# Designing a minibinder against a bacterial anti-sigma factor antagonist

Target, a bacterial anti-sigma factor antagonist: MEITCQQVSDVTLIKVQGRIDHRTATDFGNALKPHLNQCKAGEYKKFIIDLGGVDFMTSAGLRVLMTAAKACDKQKGEVAVAALRPGIKEIFRISRFDLVFRVFSTVKSALENLSPDAAANYKEV

Starting binder: SSEREELARILQRLLESGNEEEFEAFLRFVVERSEDALLLIGRILLEFFDRTHDPRFRRRVKRFMFIWYDVRIEVAERREARRRR

A model of the two together, with the target as the first chain:
Amino acid sequence: MEITCQQVSDVTLIKVQGRIDHRTATDFGNALKPHLNQCKAGEYKKFIIDLGGVDFMTSAGLRVLMTAAKACDKQKGEVAVAALRPGIKEIFRISRFDLVFRVFSTVKSALENLSPDAAANYKEV
Amino acid sequence: SSEREELARILQRLLESGNEEEFEAFLRFVVERSEDALLLIGRILLEFFDRTHDPRFRRRVKRFMFIWYDVRIEVAERREARRRR
């Protein structure tokens, strides 16, 4: 599992690649934690978690995502997920994670919704 | 009256009180008897969330949904742990 972080204007974009299971969930949580502690209005409080590189996720990964949603909700920050692959998208649908996460089909559409300035500065790779 | 109507009345009372500990205890009681009832509770909470315009009530429903997710993830974790044995 690989995690990269990119700042696009006022949005923190976190890209995850690989599997999220009981072996990797701690690393996933640790990568998110510094950003979650800054979930306040007016300061890089907009997060997009790009799950487009994730082909497998267990309940351990869902717990990390839930912890992130709770932390952001408590501090009135914004967190979105983007680019869910079909299998992960189905898990989100069944679990109704769309109530606690803003879910977008693409990173660009998430950026357009959360921060027009970030969307204008975002370059496709 | 139906199981859904009874659950909705119980959830309405819990949401009005805002007692998160009582709601969690209720969920844990329900899940031991029926995972289908757990899923139905989630749908009812969604309907409350969709119908309200009051920001304070929406946040309370959302906090109940967080608790609901905790219980549901715990069930999935138990199932996954059994498969690893």

All structures and effects on binding described here are computer predictions, not laboratory measurements.

## Binder helices 3 and 4

Problem: What do Leu39 to Asp in binder helix 3 and Ala76 to Ile in helix 4 do?

Solution: Predicted affinity is higher, and this candidate becomes the current lead. The starting binder cannot be placed reliably on the target, but now Ile76 rests against target Ser59 and Ser95. The larger side chain may help, although Asp39, which has no lasting partner, could also contribute.

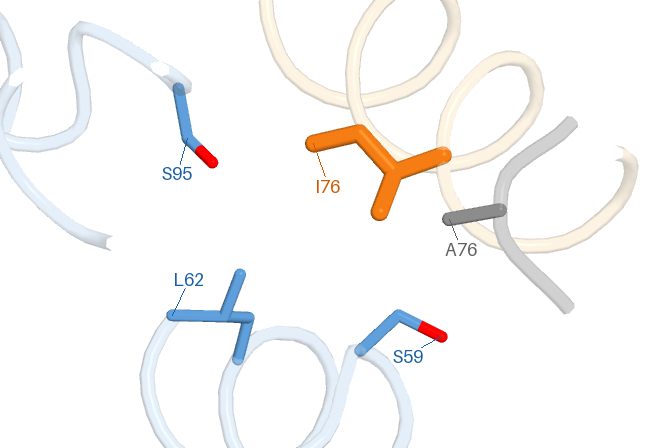
Ala76 to Ile, with the old side chain gray, the new one orange, and target Ser59, Leu62 and Ser95 blue. Here and below, any dashes link polar atoms that lie close in one sampled model; a bond that most other predictions lack is treated as absent in the text.

Problem: What follows from Phe66 to Trp and Asp70 to Glu in binder helix 4?

Solution: Predicted affinity is about the same, so the lead stays. Trp66 keeps the phenylalanine's partners and adds a hydrogen bond to target Asp73. Lost salt bridges, from binder position 70 to target Lys70 and binder Arg59 to target Asp73, may offset this.

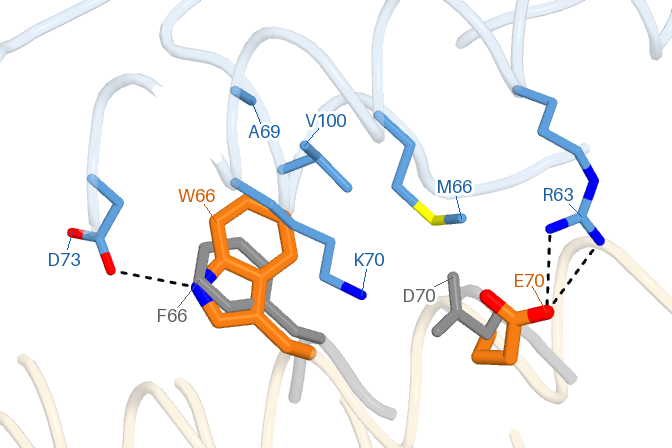
Phe66 to Trp and Asp70 to Glu, with target Arg63, Met66, Lys70 and Asp73.

Problem: What if Phe66 to Trp comes with Arg43 to Asp in binder helix 3?

Solution: Predicted affinity is lower, and both are dropped. Asp43 replaces a like-charge approach to target Arg96 with a salt bridge, but the ring at binder position 66 loses target Ala69 and Val100. That lost packing may outweigh the improved charge pairing.

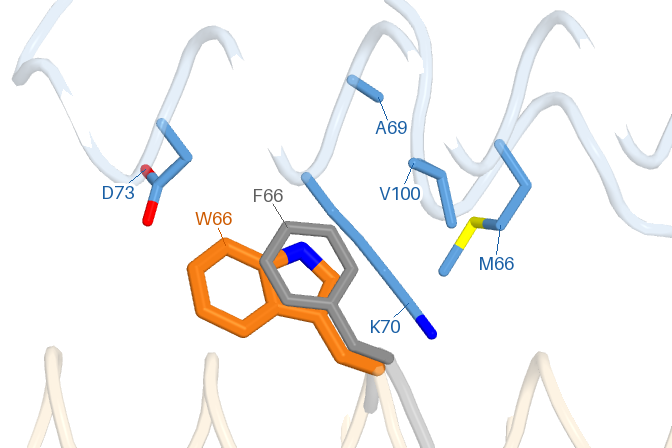
Phe66 to Trp, with target Met66, Ala69, Lys70, Asp73 and Val100.

Problem: How does the binder fare with Leu46 to Gln in helix 3 and Ile76 to Met?

Solution: Predicted affinity hardly moves, and neither is kept. Gln46 retains target Leu99 and adds Arg96, while Met76 trades target Ser95 for Leu62. The exchanges appear roughly even.

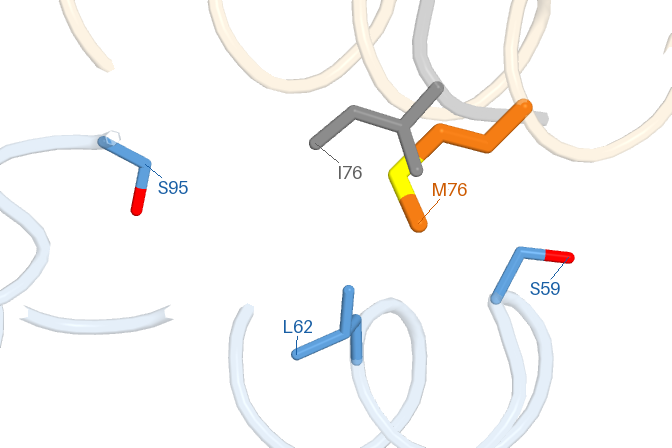
Ile76 to Met, with target Ser59, Leu62 and Ser95.

## The target-facing side of helix 4

Problem: What comes of Arg72 to Lys and Glu80 to His in the binder?

Solution: The candidate has lower predicted affinity and is set aside. Arg72 hydrogen bonds to the backbone of target Ile94, and Glu80 to both backbone and side chain of target Ser59. Neither replacement holds a contact, suggesting that these bonds need particular side-chain shapes.

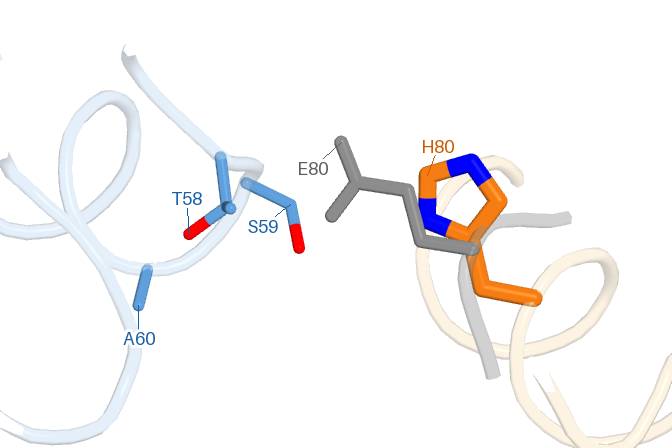
Glu80 to His, with target Thr58, Ser59 and Ala60.

Problem: What if the binder takes Phe66 to Ala, Trp68 to Asp, Tyr69 to Leu and Ile76 to Ala?

Solution: Predicted affinity is far lower, so the lead stands. The three original rings cover a largely hydrophobic target patch that includes Met66, Phe97, Leu99 and Val100. Removing so much bulk probably explains why no dependable complex emerges, but no single substitution can be blamed.

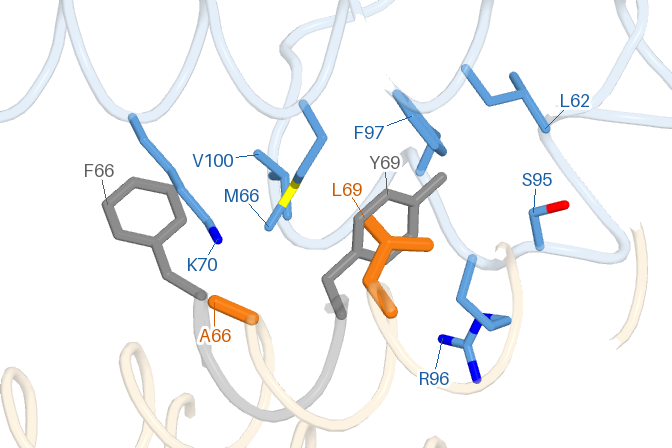
Tyr69 to Leu and Phe66 to Ala, with target Met66, Phe97 and Val100.

Problem: How do binder Ile73 to Arg and Glu77 to Arg play out?

Solution: Predicted affinity is much lower, and both are discarded. In the lead, Ile73 lies against target Leu62, Arg63 and Met66, and Glu77 pairs with that arginine. The candidate has no reliable placement, perhaps because it brings positive charge into a nonpolar site beside target Arg63.

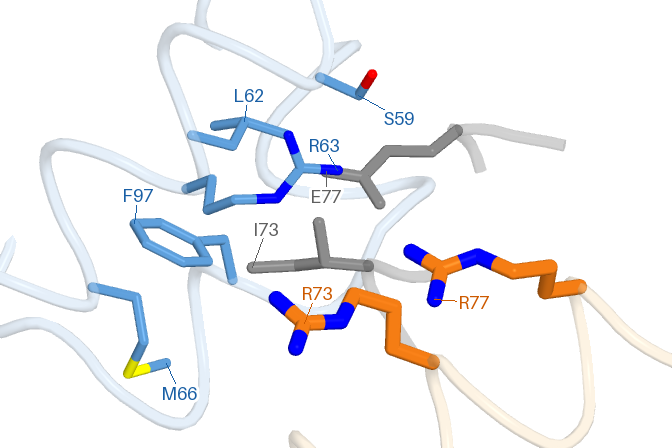
Ile73 to Arg and Glu77 to Arg, with target Leu62, Arg63 and Met66.

Problem: What about binder Asp70 to Glu with Ile73 to Val?

Solution: Lower predicted affinity leaves the lead in place. Asp70 normally bridges target Arg63 and Lys70, but this candidate's contacts are uncertain. Since Glu70 is tolerated alongside Trp66, the smaller valine may be underfilling Ile73's site, though it is not tested alone.

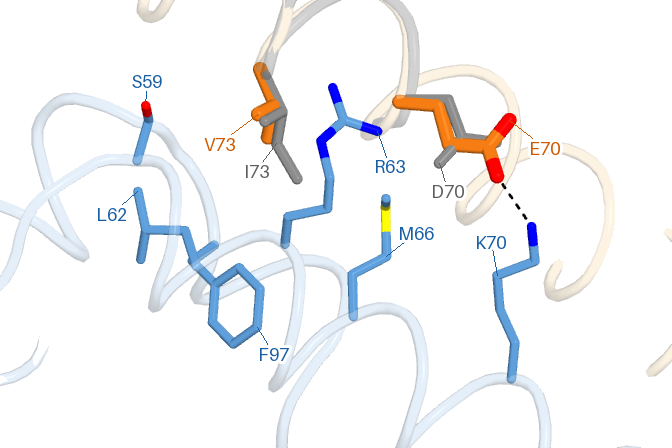
Ile73 to Val and Asp70 to Glu, with target Leu62, Arg63, Met66 and Lys70.

Problem: What is the effect of binder Glu74 to Gln and Ile76 to Leu?

Solution: Predicted affinity is essentially unchanged, and neither carries forward. Either residue at 74 only grazes target Arg63. Leu76 brushes target Ser59, Leu62 and Ser95, so isoleucine's closer fit seems dispensable.

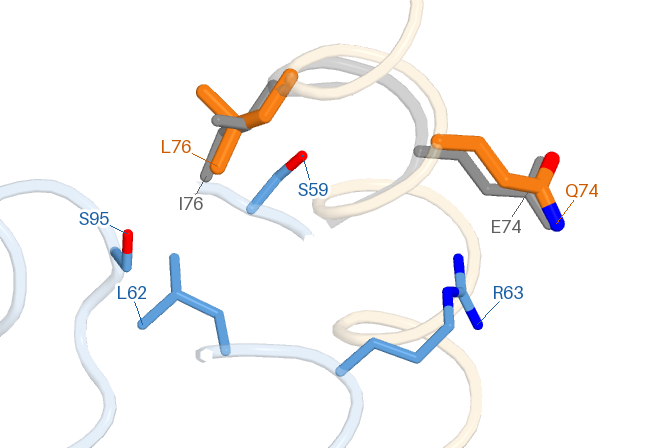
Ile76 to Leu and Glu74 to Gln, with target Ser59, Leu62, Arg63 and Ser95.

Problem: Where do Tyr69 to Asp and Glu80 to Val take the binder?

Solution: Predicted affinity is far lower, and the lead is retained. No trustworthy complex is modelled. Aspartate would put a charge where tyrosine meets target Met66, Phe97 and Val100, and valine cannot reproduce glutamate's hydrogen bonds to target Ser59. Either could be costly.

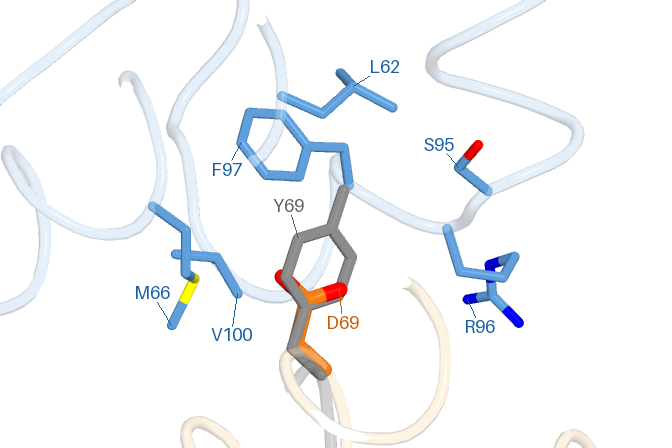
Tyr69 to Asp, overlaid on the earlier design's pose, with target Met66, Phe97 and Val100.

## Around target Met66, Arg96 and Leu99

Problem: What happens when binder Glu24 to Leu in helix 2 and Leu46 to Arg join Phe66 to Trp and Asp70 to Glu?

Solution: Predicted affinity is far higher, and all four enter the current lead. Arg46 keeps leucine's packing against target Leu99 and adds a hydrogen bond to its backbone. Trp66 gains target Phe101 and a hydrogen bond to Asp73, Glu70 keeps the bridge to target Arg63, and binder Asp39 now pairs with target Arg96.

Trp66 and Glu70 alone make little difference, so the gain appears to need Arg46, Leu24 or both. Arg46 is the likelier contributor, since position 24 has no stable target contact.

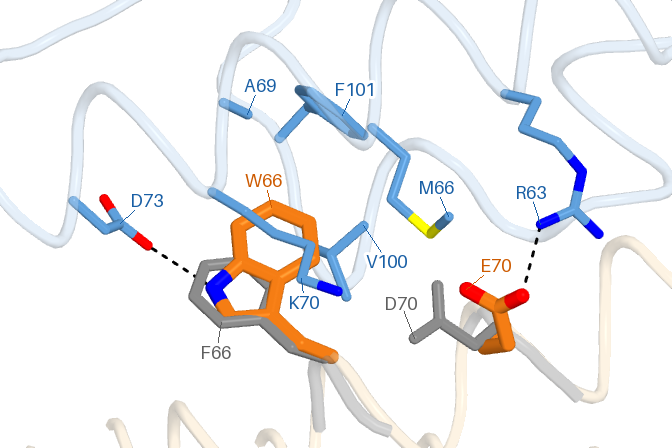
Phe66 to Trp and Asp70 to Glu, with target Arg63, Met66, Asp73 and Phe101.

Problem: How does the binder respond to Arg43 to Lys and Glu77 to Arg?

Solution: Predicted affinity holds about level, and the lead stays. Lys43 remains near target Arg96 but loses Leu99, and Arg77 gives up the salt bridge to target Arg63. That bridge seems optional here, pointing to Ile73 to Arg as the likelier cause of the earlier double-arginine loss.

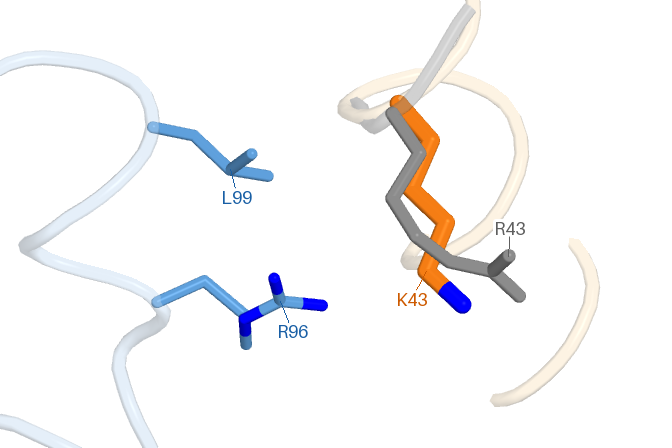
Arg43 to Lys, with target Arg96 and Leu99.

Problem: What results from Tyr69 to Leu with Arg85 to Gln at the binder's tail?

Solution: Higher predicted affinity makes this the current lead. Leu69 keeps target Met66, Phe97, Val100 and Phe101 while losing tyrosine's hydrogen bond to Ser95, and binder Ile73 gains target Phe97. Position 85 has no regular partner, so leucine's fit in this hydrophobic patch is the more plausible explanation.

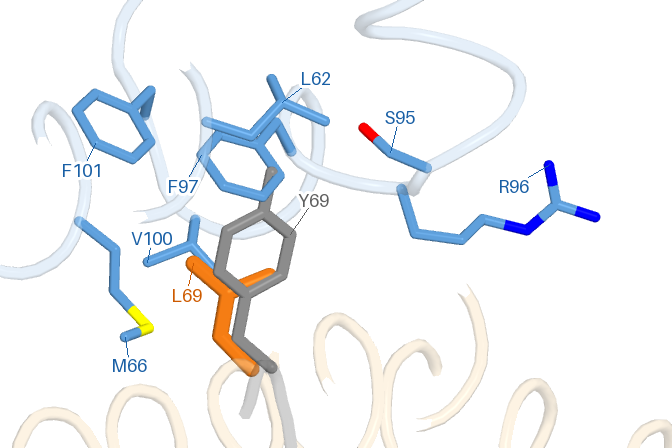
Tyr69 to Leu, with target Met66, Ser95, Phe97, Val100 and Phe101.

## The rim of the interface

Problem: What do binder Asp39 to Asn, Arg43 to Asp, Glu70 to Phe and Glu80 to Gln do together?

Solution: Predicted affinity is much lower, and none is kept. Asn39 and Phe70 lose salt bridges to target Arg96 and Arg63, respectively, and Gln80 loses the hydrogen bonds to target Ser59. A new bridge from Asp43 to target Arg96 apparently cannot compensate.

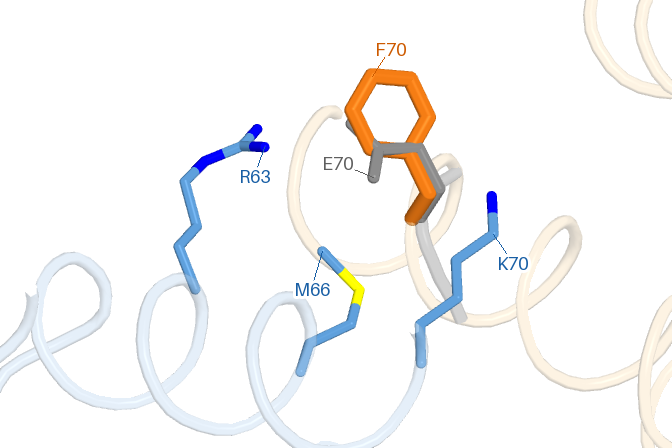
Glu70 to Phe, with target Arg63, Met66 and Lys70.

Problem: How do Lys62 to Gly and Ile76 to Thr in binder helix 4 fare?

Solution: Predicted affinity is higher, and both join the current lead. Gly62 gives up faint contacts with target Asp73 and Val100, while Thr76 keeps target Ser95. Binder Glu80 gains target Thr58, and binder Arg59 no longer sits near the like charge of target Lys76. These shifts may help, but the contacts give no clear cause.

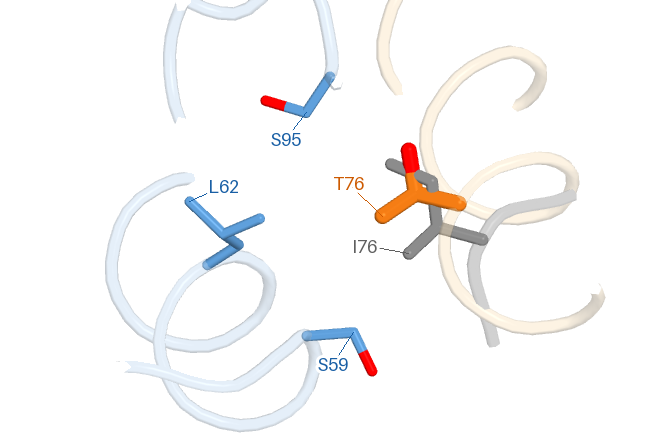
Ile76 to Thr, with target Ser59, Leu62 and Ser95.

Problem: What follows from Met65 to Ile and Arg72 to Asn in the same binder helix?

Solution: Predicted affinity is far lower, and both are dropped. Ile65 only skims target Val100, where methionine packs, and Asn72 loses the hydrogen bond to the backbone of target Ile94. Both replacements may lack the necessary reach.

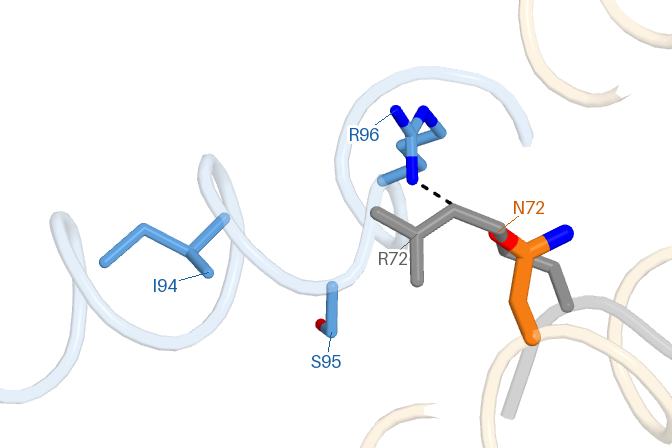
Arg72 to Asn, with target Ile94, Ser95 and Arg96.

## The whole interface

The best design is the lead that gains Gly62 and Thr76, with far higher predicted affinity than the start. It also carries Leu24, Asp39, Arg46, Trp66, Leu69, Glu70 and Gln85.

Its sequence: SSEREELARILQRLLESGNEEEFLAFLRFVVERSEDALDLIGRILREFFDRTHDPRFRRRVGRFMWIWLEVRIEVTERREARRRQ

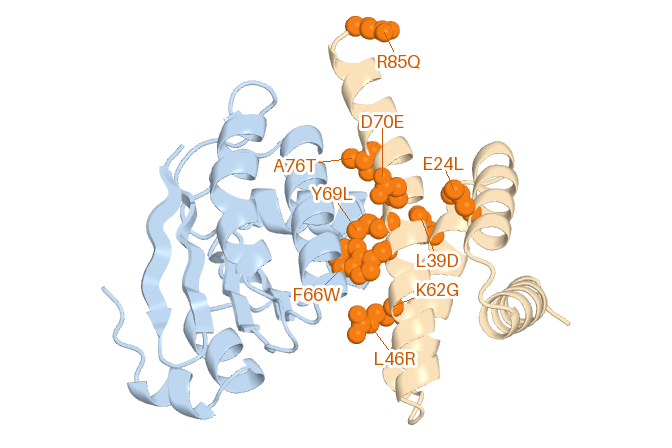
The final complex, with the target pale blue, the binder pale orange and side chains that differ from the start as orange spheres.

The predictions favor a hydrophobic face on binder helix 4, with Met65, Trp66, Trp68, Leu69 and Ile73 covering target Leu62, Met66, Phe97, Leu99, Val100 and Phe101.

Around that face, they favor acids at binder positions 39 and 70, opposite target Arg96 and Arg63, and glutamate at 80 to hydrogen bond with target Ser59. Arginines at binder positions 46 and 72 reach the target backbone at Leu99 and Ile94. Binder positions 74, 76 and 77 appear more tolerant.

Because the substitutions come in groups, these preferences are inferences. The predictions argue against charge at binder positions 69 or 73, stripping several aromatic rings at once, shortening Arg72, and removing the acids at 39, 70 and 80 together.